# Minibinder variants against a TIGR03792 family protein

The target is a TIGR03792 family protein from Actinomycetota.

Target sequence: MVIEFLTFEVAPDELEEWLTVEEQHWSRYLEGRPGFIGKEMWVEEGDPGRVHAVIRWESMEAWDAVPPADVEAVDEAMGRWCREATMRAYRVIRDC

Starting binder sequence: NNLSGAEQQRRAEQRAEYERMLRWFERMHRRLQQLLAEEQQELRESGGGAERDAILARIASLQDQISNVERNMAELRQALAQQ

Modelled complex:
Amino acid sequence: MVIEFLTFEVAPDELEEWLTVEEQHWSRYLEGRPGFIGKEMWVEEGDPGRVHAVIRWESMEAWDAVPPADVEAVDEAMGRWCREATMRAYRVIRDC
Amino acid sequence: NNLSGAEQQRRAEQRAEYERMLRWFERMHRRLQQLLAEEQQELRESGGGAERDAILARIASLQDQISNVERNMAELRQALAQQ
């Protein structure tokens, strides 16, 4: 299992609507992808403008199989709600 | 360079990770540039007042985001060049 770990900076007064739009487009799209396991959205305690999308994939191959055109189409659907993110990848080496 | 097979494999995996990250940021950069161009066109068509101020604020935010993405891309390109 691999983790796609995204970090966004979203103004606190925009956060509720951004989360709604993000779910309607990104989460709905990802639910249909082969090898998608699940997704969580985390807000940092003490920093309400910093949000993490934590996406669980069965494998790096499953994540890499997402068509670039689909990513572009989902970004287009996000419209002005697109926000830059940093990205990190993690391999799960222990699961208790 | 006479790297061991294990070292060669580790370097190949790290390169693939950096290339994945770079592709991620390159897509984001293209999208943010497109949004910036759309906001700049909206600014040219705007009347003034609160509408214009809101467009200017979104442009400033997009420019900051583009700068952050460009910094990440430069770092990854440098790391790939040293592989």
């Amino acid at each position: 299992m691999v983790i796609e770990f995204l970090t966004f900076e979203v103004a606190p007064d925009e956060l509720e609507e951004w989360l709604t739009v993000e779910e309607q487009h990104w989460s709905r799209y990802l639910e249909g992808r082969p090898g998608f396991i699940g997704k969580e959205m985390w807000v940092e305690e003490g920093d309400p403008g910093r949000v993490h999308a934590v996406i669980r994939w069965e494998s790096m191959e499953a994540w890499d199989a997402v068509p670039p055109a689909d990513v572009e189409a989902v970004d287009e659907a996000m419209g002005r709600w697109c926000r830059e993110a940093t990205m990190r990848a993690y391999r799960v080496i222990r699961d208790c | 360079n006479n790297l061991s097979g294990a070292e060669q494999q580790r370097r190949a995996e790290q390169r693939a990770e950096y290339e994945r990250m770079l592709r991620w940021f390159e897509r984001m950069h293209r999208r943010l540039q497109q949004l910036l161009a759309e906001e700049q066109q909206e600014l040219r068509e705007s009347g003034g007042g609160a509408e214009r101020d809101a467009i200017l604020a979104r442009i400033a935010s997009l420019q900051d985001q583009i700068s952050n993405v460009e910094r990440n891309m430069a770092e990854l390109r440098q790391a790939l060049a040293q592989q």

All structures and effects on binding described here come from computational prediction rather than measurement.

## 1. W24H and N72T

With W24H and N72T in place, the binder is predicted to bind far worse than the starting sequence, which remains the reference (the best design so far). Binder W24, on helix 1, originally rests against the target's strand residues L6 and M87, while binder N72, on helix 2, only grazes target T86.

The variant cannot be placed reliably on the target, so its new contacts are unknown. A smaller, more polar histidine probably suits that greasy patch poorly, but the two mutations cannot be judged separately.

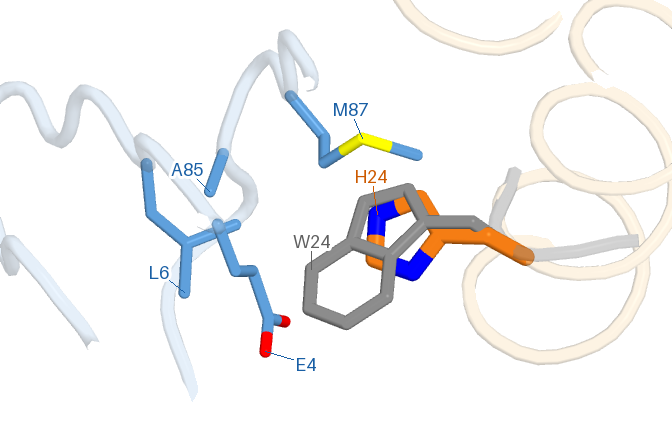
W24H is overlaid on the reference pose near target E4, L6, A85 and M87, with the old side chain in gray, the new one in orange and target residues in blue. Only one of the repeated predictions is pictured each time, with dashes for its possible hydrogen bonds; a bond that most other predictions lack is treated as absent in the text.

## 2. W24F

The predicted outcome of W24F is a more stable complex. Phenylalanine keeps the contacts that tryptophan makes with target L6 and M87, and also lies against target A85 and T86.

A smaller side chain can touch more of a surface if its shape fits. The likely reading is that this patch favors a hydrophobic aromatic ring, and that a compact phenyl group settles against the strands more easily than the bulky indole. W24F is carried forward into the new reference.

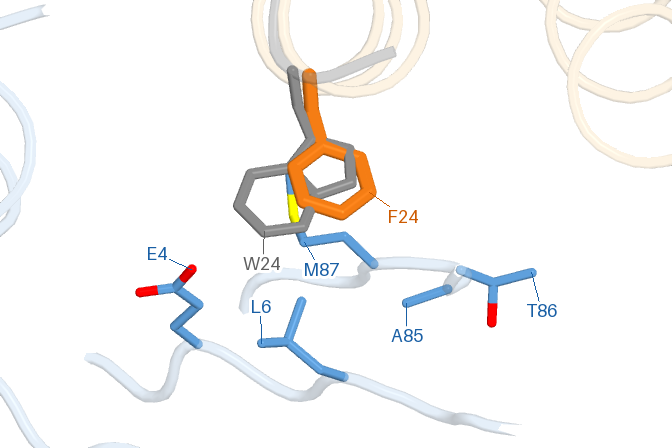
W24F is shown with target E4, L6, A85, T86 and M87.

## 3. F24M and E42Y

The binder bearing F24M and E42Y falls far short of the reference in the prediction. Methionine at binder position 24 still reaches target T86 and M87 but loses L6 and A85. Farther along helix 1, binder E42 gives up its salt bridge to target R80, and the tyrosine finds no lasting partner.

A flexible methionine may fill the hydrophobic patch less well than a flat ring. The lost charge pair could also matter, and this design does not separate the two effects.

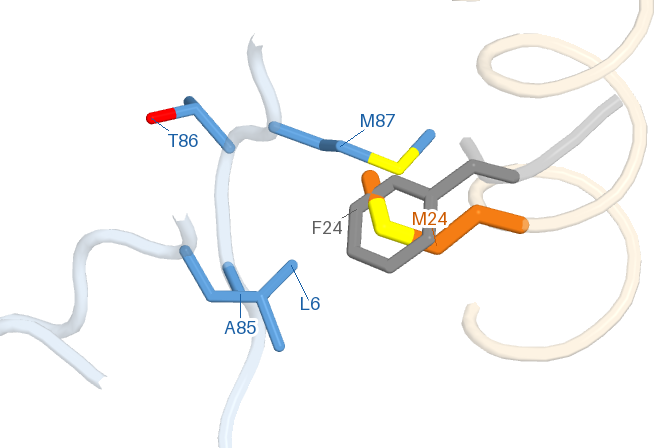
F24M is shown with target L6, A85, T86 and M87.

## 4. R20W and R58E

R20W and R58E, when placed in the reference, shift predicted binding sharply for the worse. In the reference, binder R20 on helix 1 lies against target M60, W63 and M87 and forms a salt bridge with target D64. Binder R58 on helix 2 rests against target R80 despite their shared positive charge.

On paper, tryptophan suits hydrophobic neighbors and glutamate complements arginine. Yet the variant has no dependable pose, so contacts cannot show which mutation does the damage. Neither is kept.

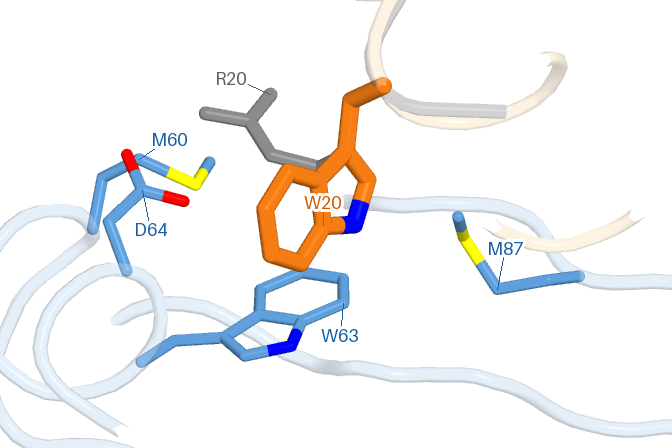
R20W is overlaid on the reference pose near target M60, W63, D64 and M87.

## 5. Q65M

Given Q65M, the model expects greatly diminished binding. Binder Q65, on helix 2, sits against target loop residue E84 and hydrogen bonds to its backbone. With methionine there, no convincing bound arrangement emerges.

Methionine has a similar length but lacks the amide. Since this is a lone mutation, it suggests that the hydrogen bond helps fix helix 2 against the loop. Q65 stays.

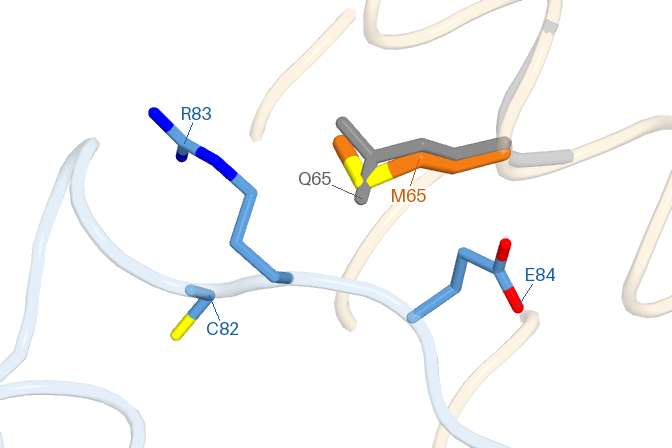
Q65M is overlaid on the reference pose near target C82, R83 and E84.

## 6. R58H

With R58H in place, the modelled binder engages the target far worse. The mutation removes the binder arginine that lies alongside target R80, and the complex becomes too uncertain to assign contacts to the histidine.

Nearby like charges are not automatically a defect. Arginines can stack through their flat guanidinium groups and touch along their aliphatic stems, and histidine may be too short to reproduce that arrangement. The reference keeps R58.

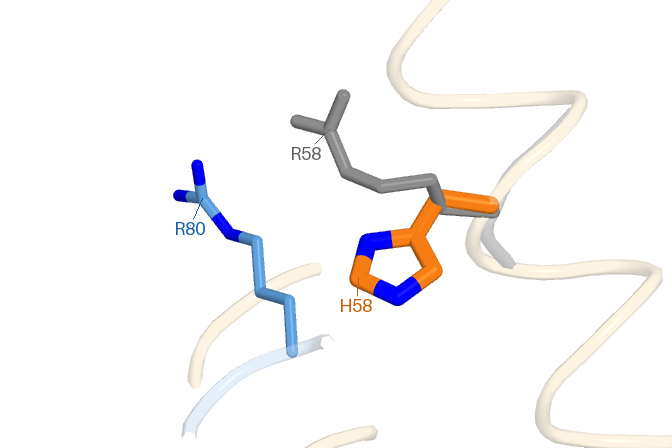
R58H is overlaid on the reference pose beside target R80.

## 7. N1H and R58Y

Together, N1H and R58Y are predicted to destabilize the complex severely. Binder N1, in the terminal loop, has no persistent contact with the target, whereas binder R58 leans on target R80. The variant again yields no trustworthy pose and is set aside.

Position 58 is the likelier cause, although N1H is not tested alone. Designs with glutamate, histidine or tyrosine there all fare badly, which points to something specific in arginine's reach or shape.

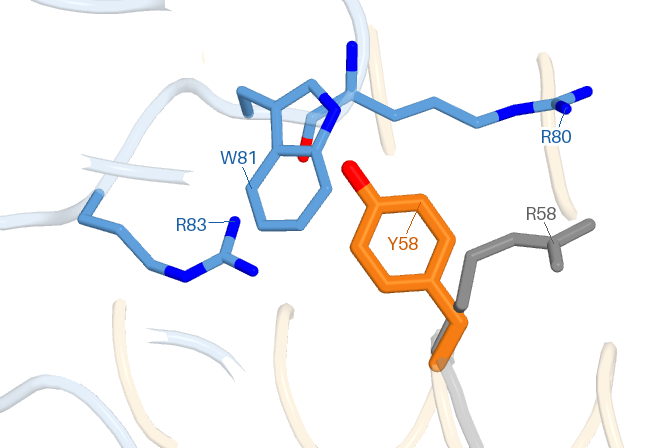
R58Y is overlaid on the reference pose near target R80, W81 and R83.

## 8. M21Q and F25Q

The binder bearing M21Q and F25Q outperforms the reference in predicted binding. Both positions are on helix 1. Binder M21 lies against target M87 and R88, which the new glutamine only brushes. Binder F25 rests on target T86, while Q25 instead hydrogen bonds to the backbone of target A85. Elsewhere, binder R20 loses its salt bridge to target D64.

Satisfying a backbone group next to the strand may be worth more than the packing given up, though neither mutation can take the credit alone. Both join W24F in the new reference.

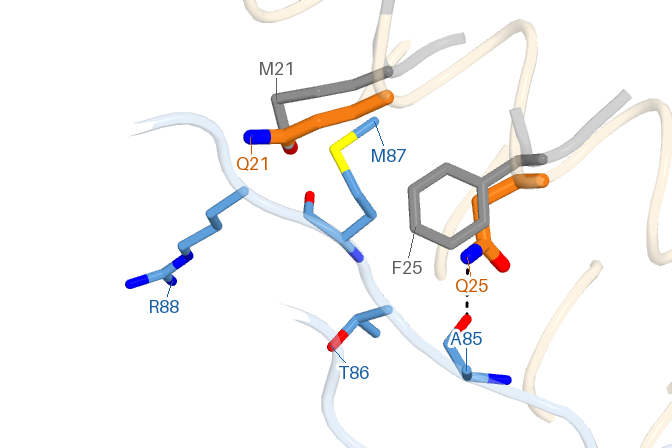
F25Q and M21Q are shown with target A85, T86, M87 and R88.

## 9. S61D

S61D, when placed in the reference, leaves predicted binding about where it was. Neither serine nor aspartate at this helix 2 position holds a contact with the target, and the mutation is not kept.

Binder R58 stops packing against target R80 here at no evident cost. That contact alone therefore does not explain why the designs replacing R58 do so poorly.

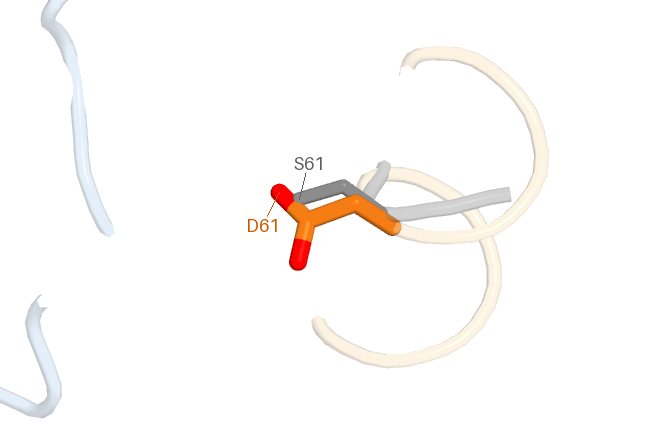
S61D is shown with no target residue close enough to draw.

## 10. R20S

Given R20S, the model expects much weaker binding. Binder R20 spans target M60, W63 and M87 in the reference, and the serine variant has no reliable placement.

The salt bridge to target D64 is already absent from this reference, so the loss probably reflects arginine's role as a long packing side chain. Serine lacks the reach, and the earlier tryptophan design hints that bulk alone is no substitute. R20 stays.

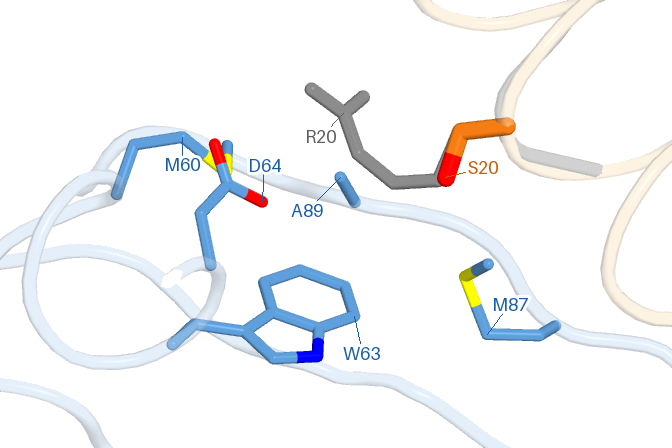
R20S is overlaid on the reference pose near target M60, W63, D64, M87 and A89.

## 11. M28Y and L35T

With M28Y and L35T in place on helix 1, the binder is expected to bind worse. Binder M28 touches target E84, and tyrosine extends this to target R83 and A85. Binder L35 sits against target G79, whereas threonine meets target R80. Salt bridges also form from binder R20 to target D64 and from binder R30 to target E72, while binder R58 loses its packing against target R80.

Added contacts need not mean a better fit. The rigid ring or the shorter, more polar threonine may seat the helix less well against the loop. Neither is carried forward.

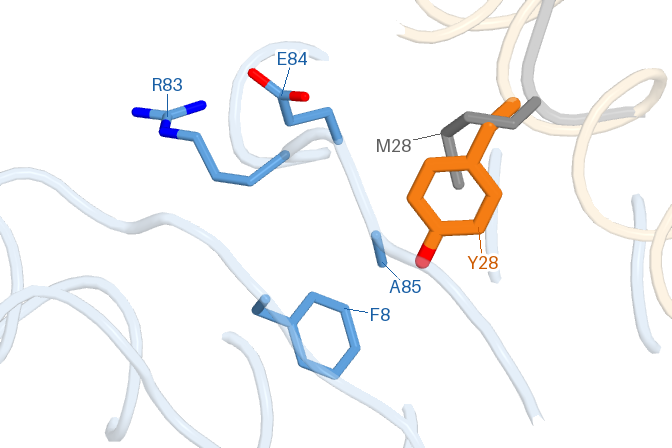
M28Y is shown with target F8, R83, E84 and A85.

## 12. E42D

The computed outcome of E42D is an essentially unchanged complex. In this reference, binder E42 on helix 1 only skims target R80, and the shorter aspartate makes no sustained contact. Such a marginal interaction appears dispensable, and the reference stands.

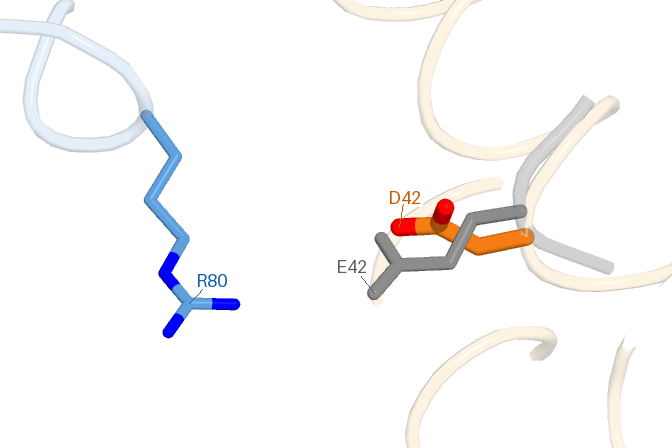
E42D is shown with target R80.

## 13. E51D

The binder bearing E51D performs like the reference in the model. This helix 2 position has no regular target partner with either side chain. Shortening it while preserving the charge gives the interface little to respond to, and the mutation is not retained.

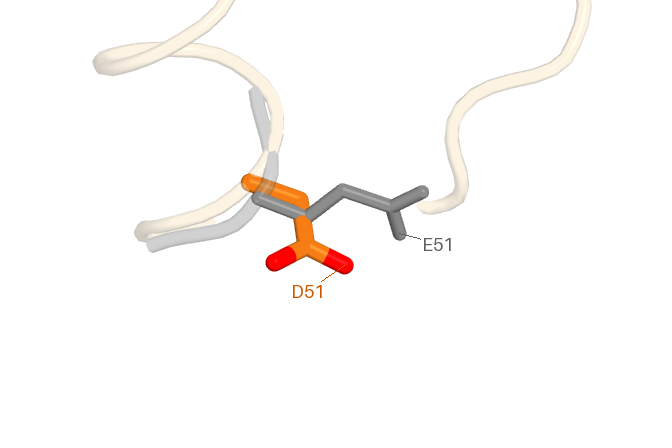
E51D is shown without target residues, as none is near enough to draw.

## 14. E39D and I55V

E39D and I55V, when added to the reference, barely move predicted binding. Binder E39 on helix 1 makes only glancing contact with target R80, whereas D39 forms a salt bridge with it. Binder position 55 on helix 2 stays out of contact either way, and binder R31 loses its packing against target D75.

Surface salt bridges compete with water and often contribute little, or the gain and loss may cancel here. Neither mutation is kept.

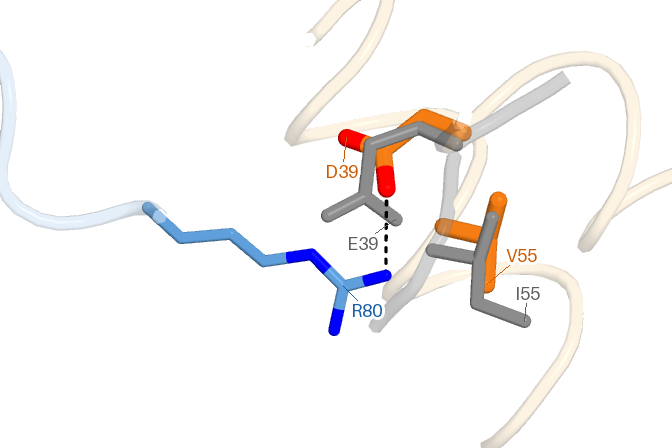
E39D and I55V are shown with target R80.

## 15. L32K and L35Q

Given L32K and L35Q, the model expects diminished binding. On helix 1, binder L32 grazes target E84, while the lysine hydrogen bonds to the backbone of target C82. Binder position 35 trades packing against target G79 for a hydrogen bond to its backbone.

The surrounding contacts shift too. Binder R27 picks up target E72, and binder M28 picks up target C82 and R83, but binder F24, Q65 and N68 lose packing against target T86, R83 and E84, respectively. The new hydrogen bonds may come at the expense of the wider fit. Both designs replacing L35 fare worse, although neither isolates it, and both leucines stay.

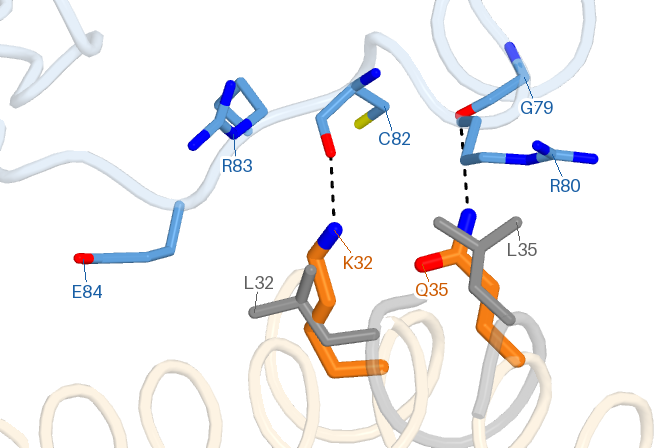
L35Q and L32K are shown with target G79, R80, C82, R83 and E84.

## 16. E45R

With E45R in place, the binder is predicted to bind about the same. Neither glutamate nor arginine at this helix 1 position engages the target consistently, which probably explains why even a charge reversal is tolerated. The reference is unchanged.

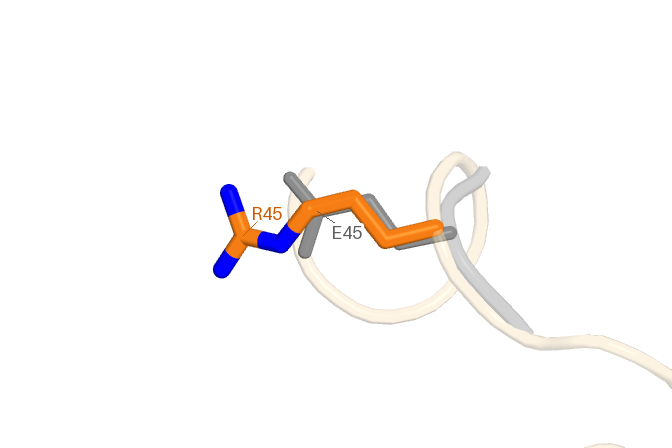
E45R is shown with no target residue within drawing range.

## 17. Q33L

Q33L leaves the modelled complex about as stable as before. Binder position 33, on helix 1, has no lasting target contact before or after the mutation. Binder N68 loses its packing against target E84 without an evident penalty. Added hydrophobicity seems to offer nothing without a surface to meet, and the mutation is dropped.

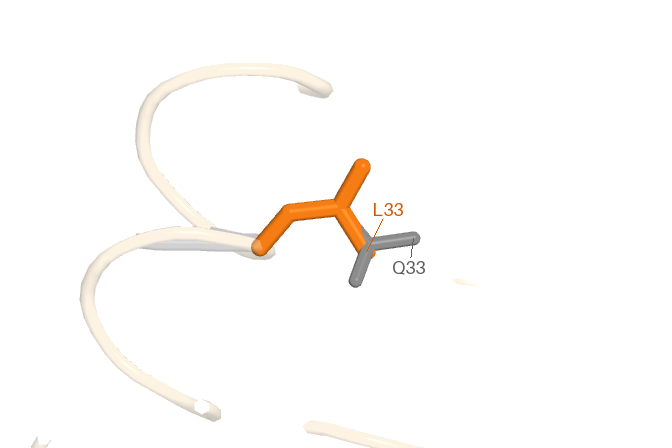
Q33L is shown with no target residue near enough to include.

## The best design and what the target wants

Design 8 is the best overall. It carries M21Q, W24F and F25Q, and is predicted to bind far better than the starting sequence, with a confidently modelled interface.

Final binder sequence: NNLSGAEQQRRAEQRAEYERQLRFQERMHRRLQQLLAEEQQELRESGGGAERDAILARIASLQDQISNVERNMAELRQALAQQ

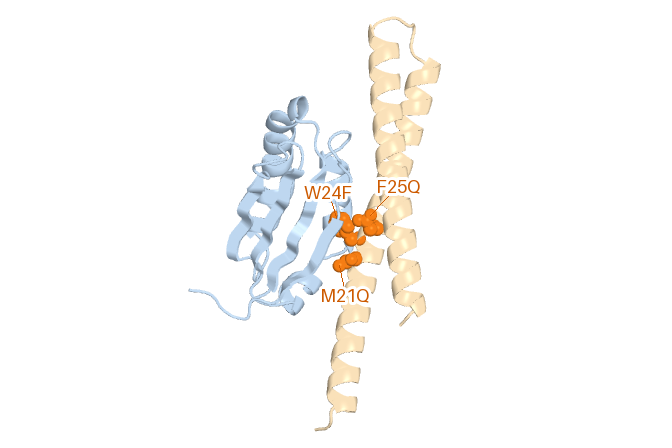
The whole final complex is shown with the target in pale blue, the binder in pale orange and the M21Q, W24F and F25Q side chains as orange spheres.

On binder helix 1, the predictions favor a compact hydrophobic ring at position 24, where phenylalanine covers target L6, A85, T86 and M87, and a long arginine at position 20 against target M60, W63 and M87. They also favor glutamines at binder positions 21 and 25 as a pair, with Q25 bonding to the backbone of target A85. Binder M28 and L35 seem best left as aliphatic side chains against the target loop, though that evidence comes from paired mutations.

On binder helix 2, the predictions favor glutamine at position 65, bonding to the backbone of target E84, and arginine at position 58, despite the nearby target R80. Other modelled contacts are untested by mutation: binder E17 with target A89, binder R27 with target V71 and D75, binder R31 with target D75 and E76, and binder N68 with target E84.

The predictions argue against replacing binder R20, R58 or Q65, and against giving up the phenyl ring at position 24. They show little to gain from adjusting the binder's acids near target R80 or from mutating positions that do not touch the target.